The target is Immunity protein 70 from Microbacteriaceae, or possibly one domain of it. Its site combines helical and loop segments, with exposed backbone and nonpolar side chains lying among charged ones.

Target sequence: MPSFRVGPISYTVGRADFLGSFFDTITVRLEDGSRGSRYPILASFYTAGELSSATAAIARDELRDVVDALSAFLPTDVVWDADDSTRRPPWGDEIAPSILTLADYHVTADGRRLHEVLDTALDASVRVQRPLRIA

Starting nanobody: QVQLVESGGGSVQAGGSLRLSCAASGYFDSIKVLAWFRQAPGKGDERVAVINMSRGLTNYADSVKGRFTISQDNAKNTVYLQMNSLKPEDTALYYCASRLKSATYVDDVNWGQGTQVTVSS

This is the structural model for those sequences.
């Protein structure tokens, strides 16, 4: 079960395919299928599993733009597999009314929006000058 | 918390127009996104339109695209839904929902009570 980690601090994420869906949605909806073409620091974080504290502030700027851009899509535009647009989420197709836009679709196990958890982890990486890892 | 009050519902013949209002109490500048939903008899909730308040970006369900327009009037702390070319299928309780810029949890959503729209053939 992946988490975001900054030193001793751990932030709950969820399943690996859930985390993968967030980044696949960015690639398909915002990058025309070319991962990292618009958001290279976030793409590198996901593919390498790590981001230095020196680049975490840049990642926060990319994430802010991602959130604003995804808010222009309905949550039904979520992507579960960038290579198979027919792939369905493991928990079914129903989307709770509280999920107002695609930016809100990915909810962590403890009920927080994934992008808020990631922003919090990135902020912590900057503040304590330690790398952010996917563990 | 933001209180949301809808108005402008009523009865109209097919082909007609209505403008719904979603008026927000004193925290309007703190709203990140606002959405209009509708619930038709015997159906679940449908997301009709959404606006990102800071960027002015909008999106619509396919069922209303080209007929409905969501907009904001910051001076009046109000978000509108202009509904043109109304069809009997648009008959529903229409309600708005908003999320503040500070919200972390998915359930941190403010709901209005709704306004009824009835479109007769």
């Amino acid at each position: 079960m992946p988490s975001f980690r900054v030193g001793p601090i751990s932030y709950t994420v969820g399943r690996a395919d859930f985390l993968g869906s967030f980044f696949d949605t960015i690639t398909v909806r915002l990058e025309d299928g070319s991962r990292g073409s618009r958001y290279p620091i976030l793409a590198s974080f996901y593919t390498a599993g790590e981001l230095s504290s020196a680049t975490a502030a840049i990642a926060r700027d990319e994430l802010r733009d991602v959130v604003d851009a995804l808010s222009a899509f309905l949550p039904t535009d979520v992507v579960w597999d960038a290579d198979d647009s027919t792939r369905r989420p493991p928990w079914g197709d129903e989307i709770a009314p509280s999920i107002l836009t695609l930016a809100d679709y990915h909810v962590t196990a403890d009920g927080r929006r994934l992008h808020e958890v990631l922003d919090t982890a990135l902020d912590a990486s900057v503040r304590v000058q330690r790398p952010l890892r996917i563990a | 918390q933001v209180q949301l009050v809808e108005s402008g519902g009523g009865s109209v013949q097919a082909g007609g127009s209505l403008r719904l209002s979603c008026a927000a109490s004193g925290y309007f500048d703190s709203i990140k996104v606002l959405a209009w939903f509708r619930q038709a008899p015997g159906k679940g909730d449908e997301r009709v339109a959404v606006i990102n308040m800071s960027r002015g970006l909008t999106n619509y369900a396919d069922s209303v695209k080209g007929r409905f327009t969501i907009s904001q009037d910051n001076a009046k702390n109000t978000v509108y839904l202009q509904m043109n070319s109304l069809k009997p299928e648009d008959t529903a309780l229409y309600y708005c929902a908003s999320r503040l810029k500070s919200a972390t949890y998915v359930d941190d959503v403010n709901w209005g009570q709704g306004t009824q729209v009835t479109v007769s053939s």

Residues are numbered sequentially along each chain, not by an antibody scheme. All structures and changes in binding described here are computed, not measured.

At the start, the binder's CDR2 lies along target residues Asp68 to Ala72, and its CDR3 reaches target Asp104 and Arg113. Binder framework residues Phe37, Arg47 and Trp111 meet the target loop running from Ile95 to Leu100.

The first step, Tyr105→Glu in CDR3, makes predicted binding stronger. The tyrosine packed against target Gly111 and Arg112, whereas the glutamate has no lasting contact, and binder Arg99 and Val106 lose hydrogen bonds too. These losses do not explain the gain, though the ring may have held the loop in an awkward position. The Glu105 variant becomes the working design.

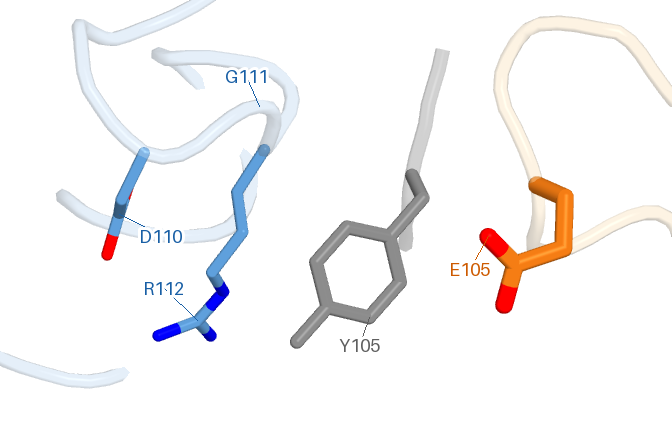
Tyr105→Glu near target Asp110, Gly111 and Arg112, with the old side chain gray, the new one orange and target residues blue. Throughout, dashed lines are the polar contacts of just the one model drawn; the text goes by what most predictions agree on, which may be fewer bonds.

Step 2 combines Asn59→Ile in CDR2 with Asp107→Asn and Val109→Asp in CDR3, and ranks far lower. No reliable binding pose emerges. Binder Asn59 had hydrogen-bonded to the backbone of target Ala72, which an isoleucine side chain cannot do. Binder Val109 had rested on target Ser98 and Leu100, a poor place for a charge, while Asp107 only grazed Ser98. The blame cannot be divided among them.

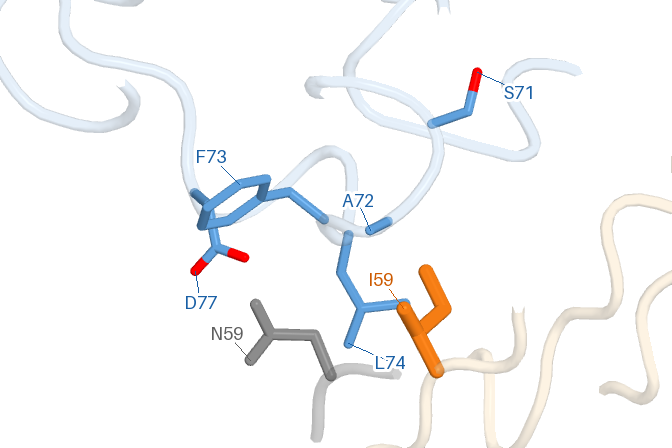
Asn59→Ile beside target Ala72, Phe73 and Leu74.

Step 3, Asn52→Pro and Asn59→Leu in CDR2 with Val106→Asp in CDR3, is strongly disfavored by the calculation. Again the complex cannot be modelled with confidence. Binder Asn52 had hydrogen-bonded to both the side chain and backbone of target Asp68, and Val106 had packed against target Arg113. Removing both CDR2 amides plausibly hurts, although no change is isolated.

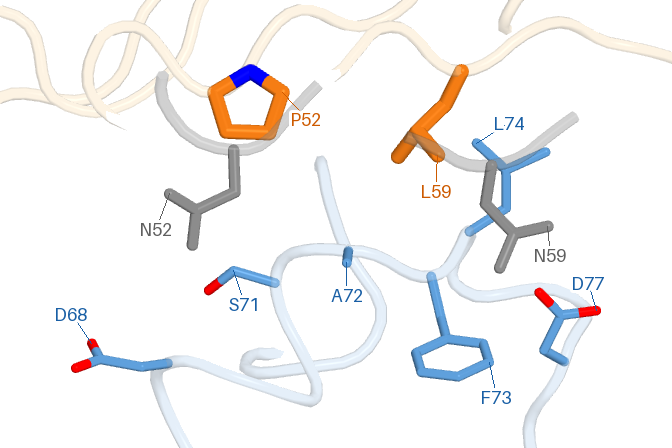
Asn52→Pro and Asn59→Leu beside target Asp68, Ser71, Ala72 and Phe73.

With Asn52→Arg, Ser102→Asp and Asp107→Tyr in step 4, predicted binding is weaker. The arginine forms a salt bridge with target Asp68 but gives up the asparagine's hydrogen bonds and its packing on target Ser71 and Ala72. The two CDR3 positions have little or no contact before or after. This suggests, without proving, that a close polar fit at 52 is worth more than a charge pair.

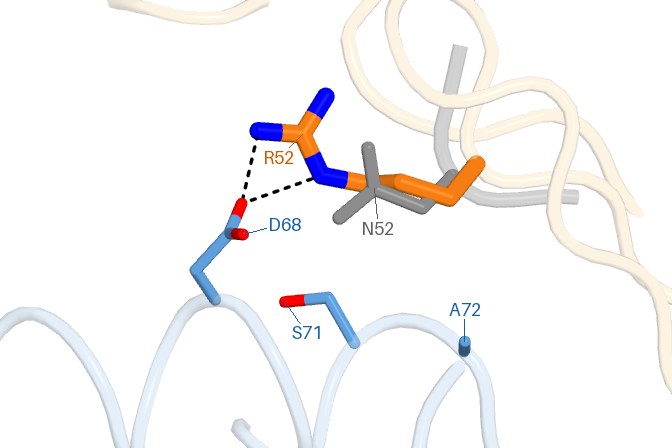
Asn52→Arg beside target Asp68, Ser71 and Ala72.

Step 5 makes one change in CDR1, Val33→Trp, and the design ranks much lower. The valine sat against target Leu100 and Thr101, and with tryptophan no convincing pose is found. The space probably cannot hold so large a ring.

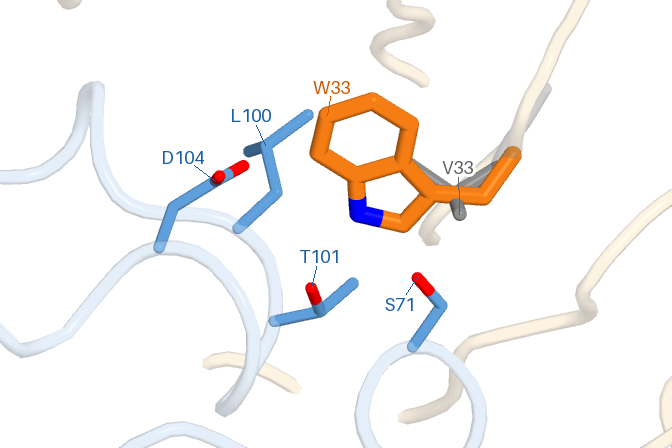
Val33→Trp near target Ser71, Leu100 and Thr101.

Val109→Ile, in step 6, leaves predicted binding about the same. Both branched, nonpolar side chains pack on target Ser98 and Leu100, so the extra carbon fits but finds no new partner. The working design keeps valine.

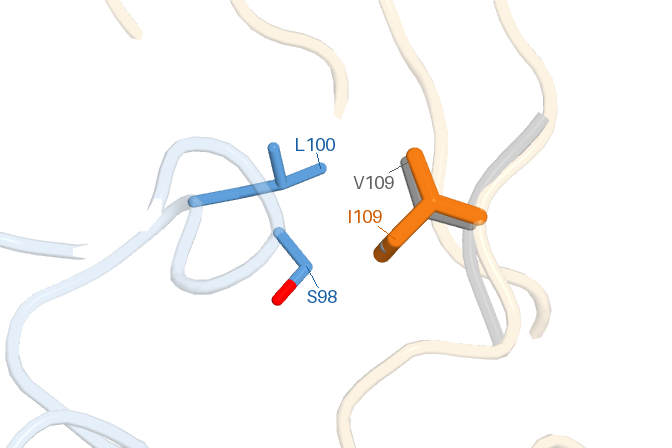
Val109→Ile against target Ser98 and Leu100.

In step 7, Asn59→Tyr alone drops the design far down the ranking. The asparagine bonded to the backbone of target Ala72 and packed on Phe73, while the tyrosine variant has no dependable pose. Together with the isoleucine and leucine variants, this suggests that the position needs a compact side chain able to hydrogen-bond at short range.

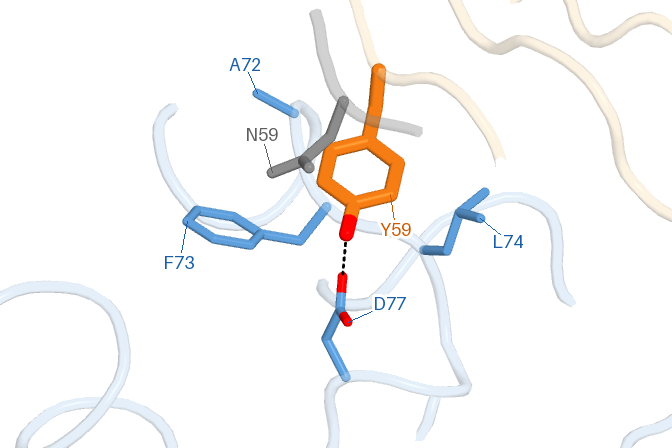
Asn59→Tyr beside target Ala72, Phe73, Leu74 and Asp77.

Step 8, Arg99→Leu in CDR3, weakens predicted binding. The arginine formed a salt bridge with target Asp104, though it also lay near the like charge of target Arg113. Leucine only brushes these residues and Leu100, and a new hydrogen bond from the binder's Glu105 backbone to Arg113 does not compensate. A positive charge in this region appears useful on balance.

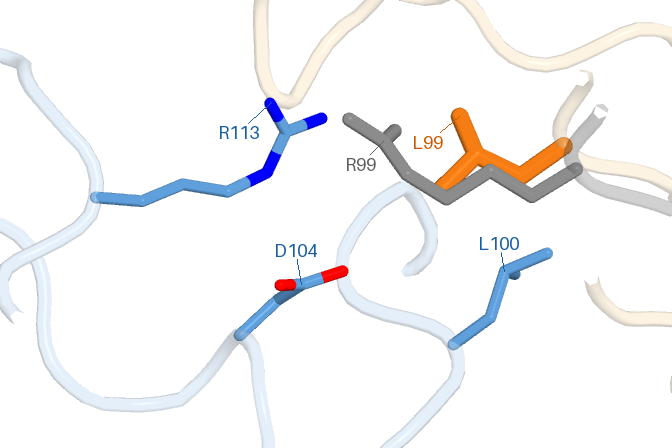
Arg99→Leu among target Leu100, Asp104 and Arg113.

Step 9, Thr58→Ser in CDR2, is favored by the calculation. Either residue makes only glancing contact with target Ala72, and neighboring binder Leu57 stops packing on that alanine. The contacts offer no explanation, though losing a methyl group might let the strand settle differently. Ser58 joins the working design.

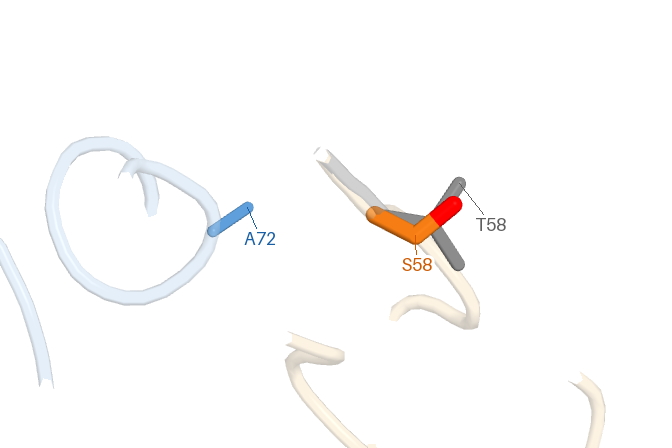
Thr58→Ser near target Ala72.

Step 10 brings together Arg55→Ser in CDR2 with Ser98→Asp and Arg99→Lys in CDR3, and predicted binding is stronger. Binder position 55 gives up salt bridges with target Asp65 and Asp68. Lys99 lacks the bridge to target Asp104 and remains near Arg113, while binder position 98 still only skims target Leu100.

Elsewhere, binder Arg47 gains packing on target Leu74 and binder Asn59 gains a backbone-to-backbone hydrogen bond with target Ala72, although binder Val33 leaves Leu100. A better seating of CDR2 may outweigh the lost charge pairs, but no single change can be credited. All three are carried forward.

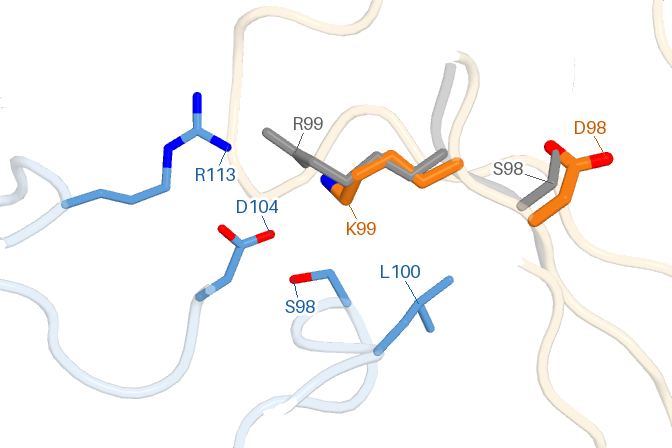
Arg99→Lys and Ser98→Asp near target Ser98, Leu100, Asp104 and Arg113.

Step 11, comprising Ser55→Lys, Lys99→Arg and Ala103→Ser, ranks far lower. Binder Lys55 forms a salt bridge with target Asp65, Arg99 forms one with target Asp104, and the Ser103 backbone bonds to target Arg113. Yet the newly gained Leu74 packing and Ala72 backbone bond disappear, as does the bond from binder Asn52 to the Asp68 side chain. The added charge pairs seem to come at the cost of the close CDR2 fit.

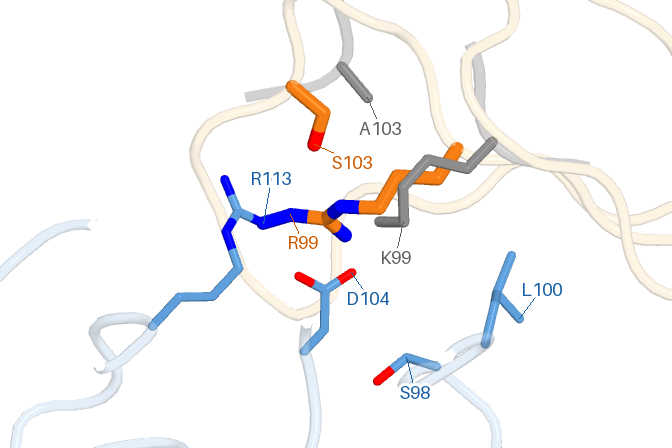
Lys99→Arg and Ala103→Ser near target Leu100, Asp104 and Arg113.

Glu105→Ser, in step 12, makes no appreciable difference to the ranking. Neither side chain holds on to the target. Binder Asp107 gains a hydrogen bond to target Ser98, while binder Thr104 loses its backbone bond to target Arg113. The gain in step 1 therefore probably came from removing tyrosine rather than adding a charge. Glu105 stays.

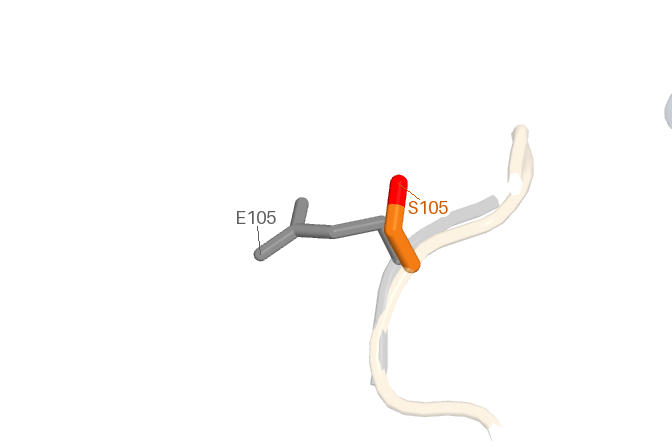
Glu105→Ser, with no target residue close enough to be drawn.

Step 13 alters CDR2 with Asn52→Ile, Leu57→Glu and Asn59→Ala, and the calculation disfavors it. Ile52 packs on target Ser71 and Ala72, and Ala59 still touches target Phe73, but the hydrogen bonds from these positions to Asp68 and Ala72 are gone. Position 57 remains peripheral, and binder Val33 and Val50 lose packing. The likeliest reading is that nonpolar contact cannot replace the two amides.

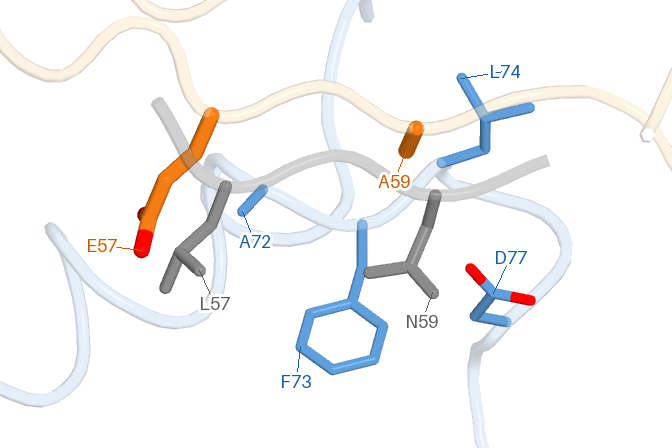
Asn59→Ala and Leu57→Glu near target Ala72, Phe73 and Leu74.

When step 14 applies Ser55→Lys by itself, predicted binding is weaker. The serine had no steady contact. The lysine packs on target Asp68, but binder Asn59 loses its backbone-to-backbone bond with target Ala72. That bond was also absent with Arg55 and in step 11, so a long basic side chain here may shift CDR2 out of its best position.

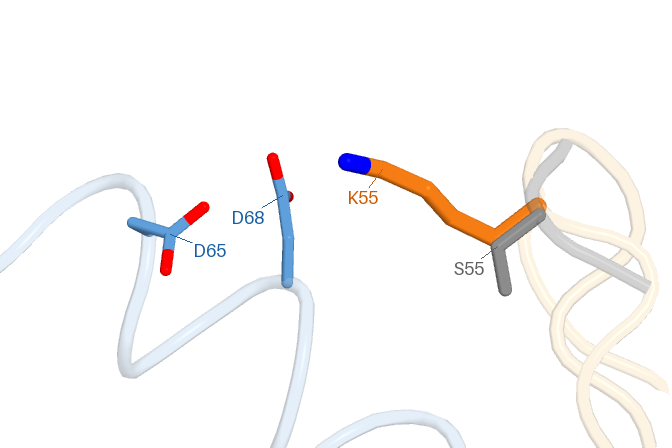
Ser55→Lys near target Asp65 and Asp68.

Step 15 isolates Lys99→Arg, and the ranking is essentially unchanged. Arginine restores the salt bridge to target Asp104, while binder Arg47 loses target Leu74 and binder Thr104 loses its bond to target Arg113. Either basic residue evidently serves, and the working design keeps lysine. The large drop in step 11 thus probably reflects Lys55 together with Ser103 or the combination as a whole.

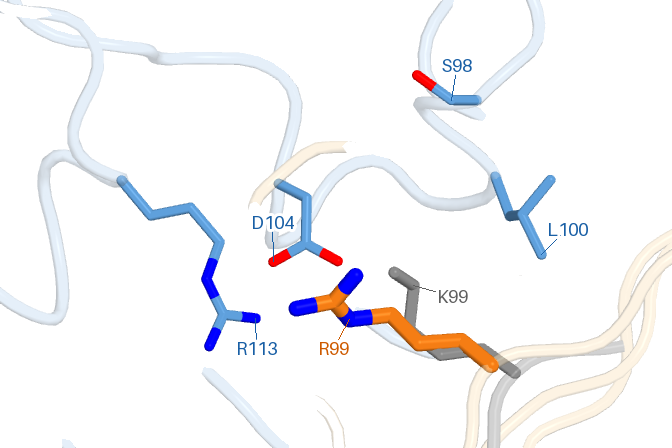
Lys99→Arg near target Leu100, Asp104 and Arg113.

In step 16, Val50→Leu, Asn52→Arg and Lys99→Val make predicted binding much weaker. No trustworthy pose remains. Binder Val50, in CDR2, had packed on target Phe73 and Leu74, where leucine may be crowded. The other changes remove the amide facing target Asp68 and the positive charge at 99, echoing steps 4 and 8, but their shares are unknown.

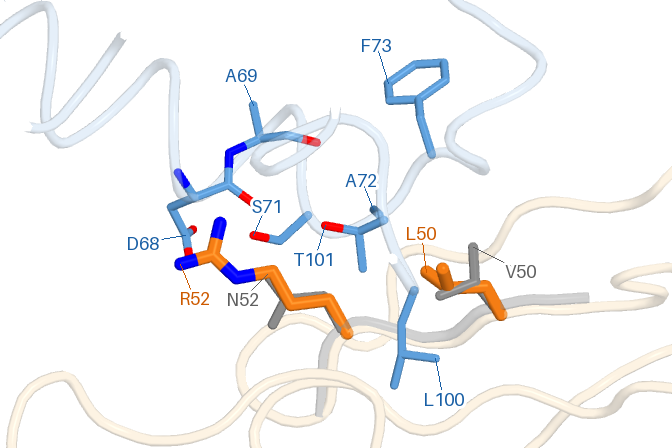
Asn52→Arg and Val50→Leu, laid onto the working design's pose, near target Asp68, Ala72 and Phe73.

The best design is the one reached in step 10, carrying Arg55→Ser, Thr58→Ser, Ser98→Asp, Arg99→Lys and Tyr105→Glu. It ranks far above the starting nanobody, and its interface is predicted with confidence.

Final sequence: QVQLVESGGGSVQAGGSLRLSCAASGYFDSIKVLAWFRQAPGKGDERVAVINMSSGLSNYADSVKGRFTISQDNAKNTVYLQMNSLKPEDTALYYCADKLKSATEVDDVNWGQGTQVTVSS

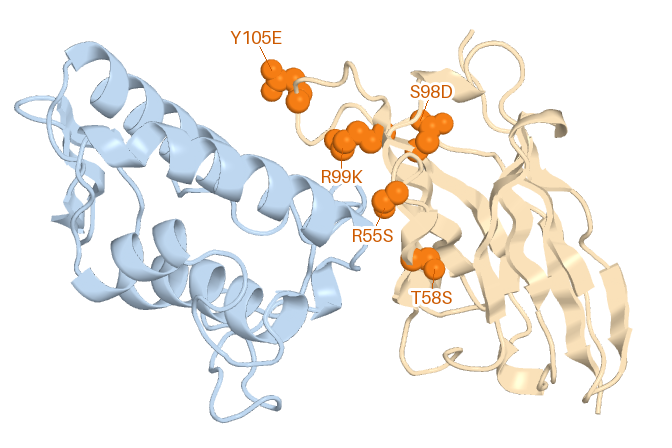
The whole final complex, with the target pale blue, the binder pale orange and side chains that differ from the start as orange spheres.

Against this target, the predictions favor a close fit over additional salt bridges. Binder positions 52 and 59 do best as asparagines, hydrogen-bonding to target Asp68 and the Ala72 backbone. Binder Arg47, never varied, bonds to the backbone of target Ile95, Ala96 and Ile99. Modest nonpolar side chains supply much of the packing: Val33 on target Ser71 and Thr101, Val50 on target Phe73 and Leu74, and valine or isoleucine at 109 on target Ser98 and Leu100. Binder Phe37, Ala97 and Trp111, also untested, cover target Leu100 and Pro97.

Around this core, the calculation prefers lysine or arginine at binder position 99, serine at 55 and 58, and glutamate or serine at 105. It disfavors large rings at 33, 59 and 105, leucine at 99 and lysine at 55, and every variant that gives up either CDR2 asparagine ranks lower.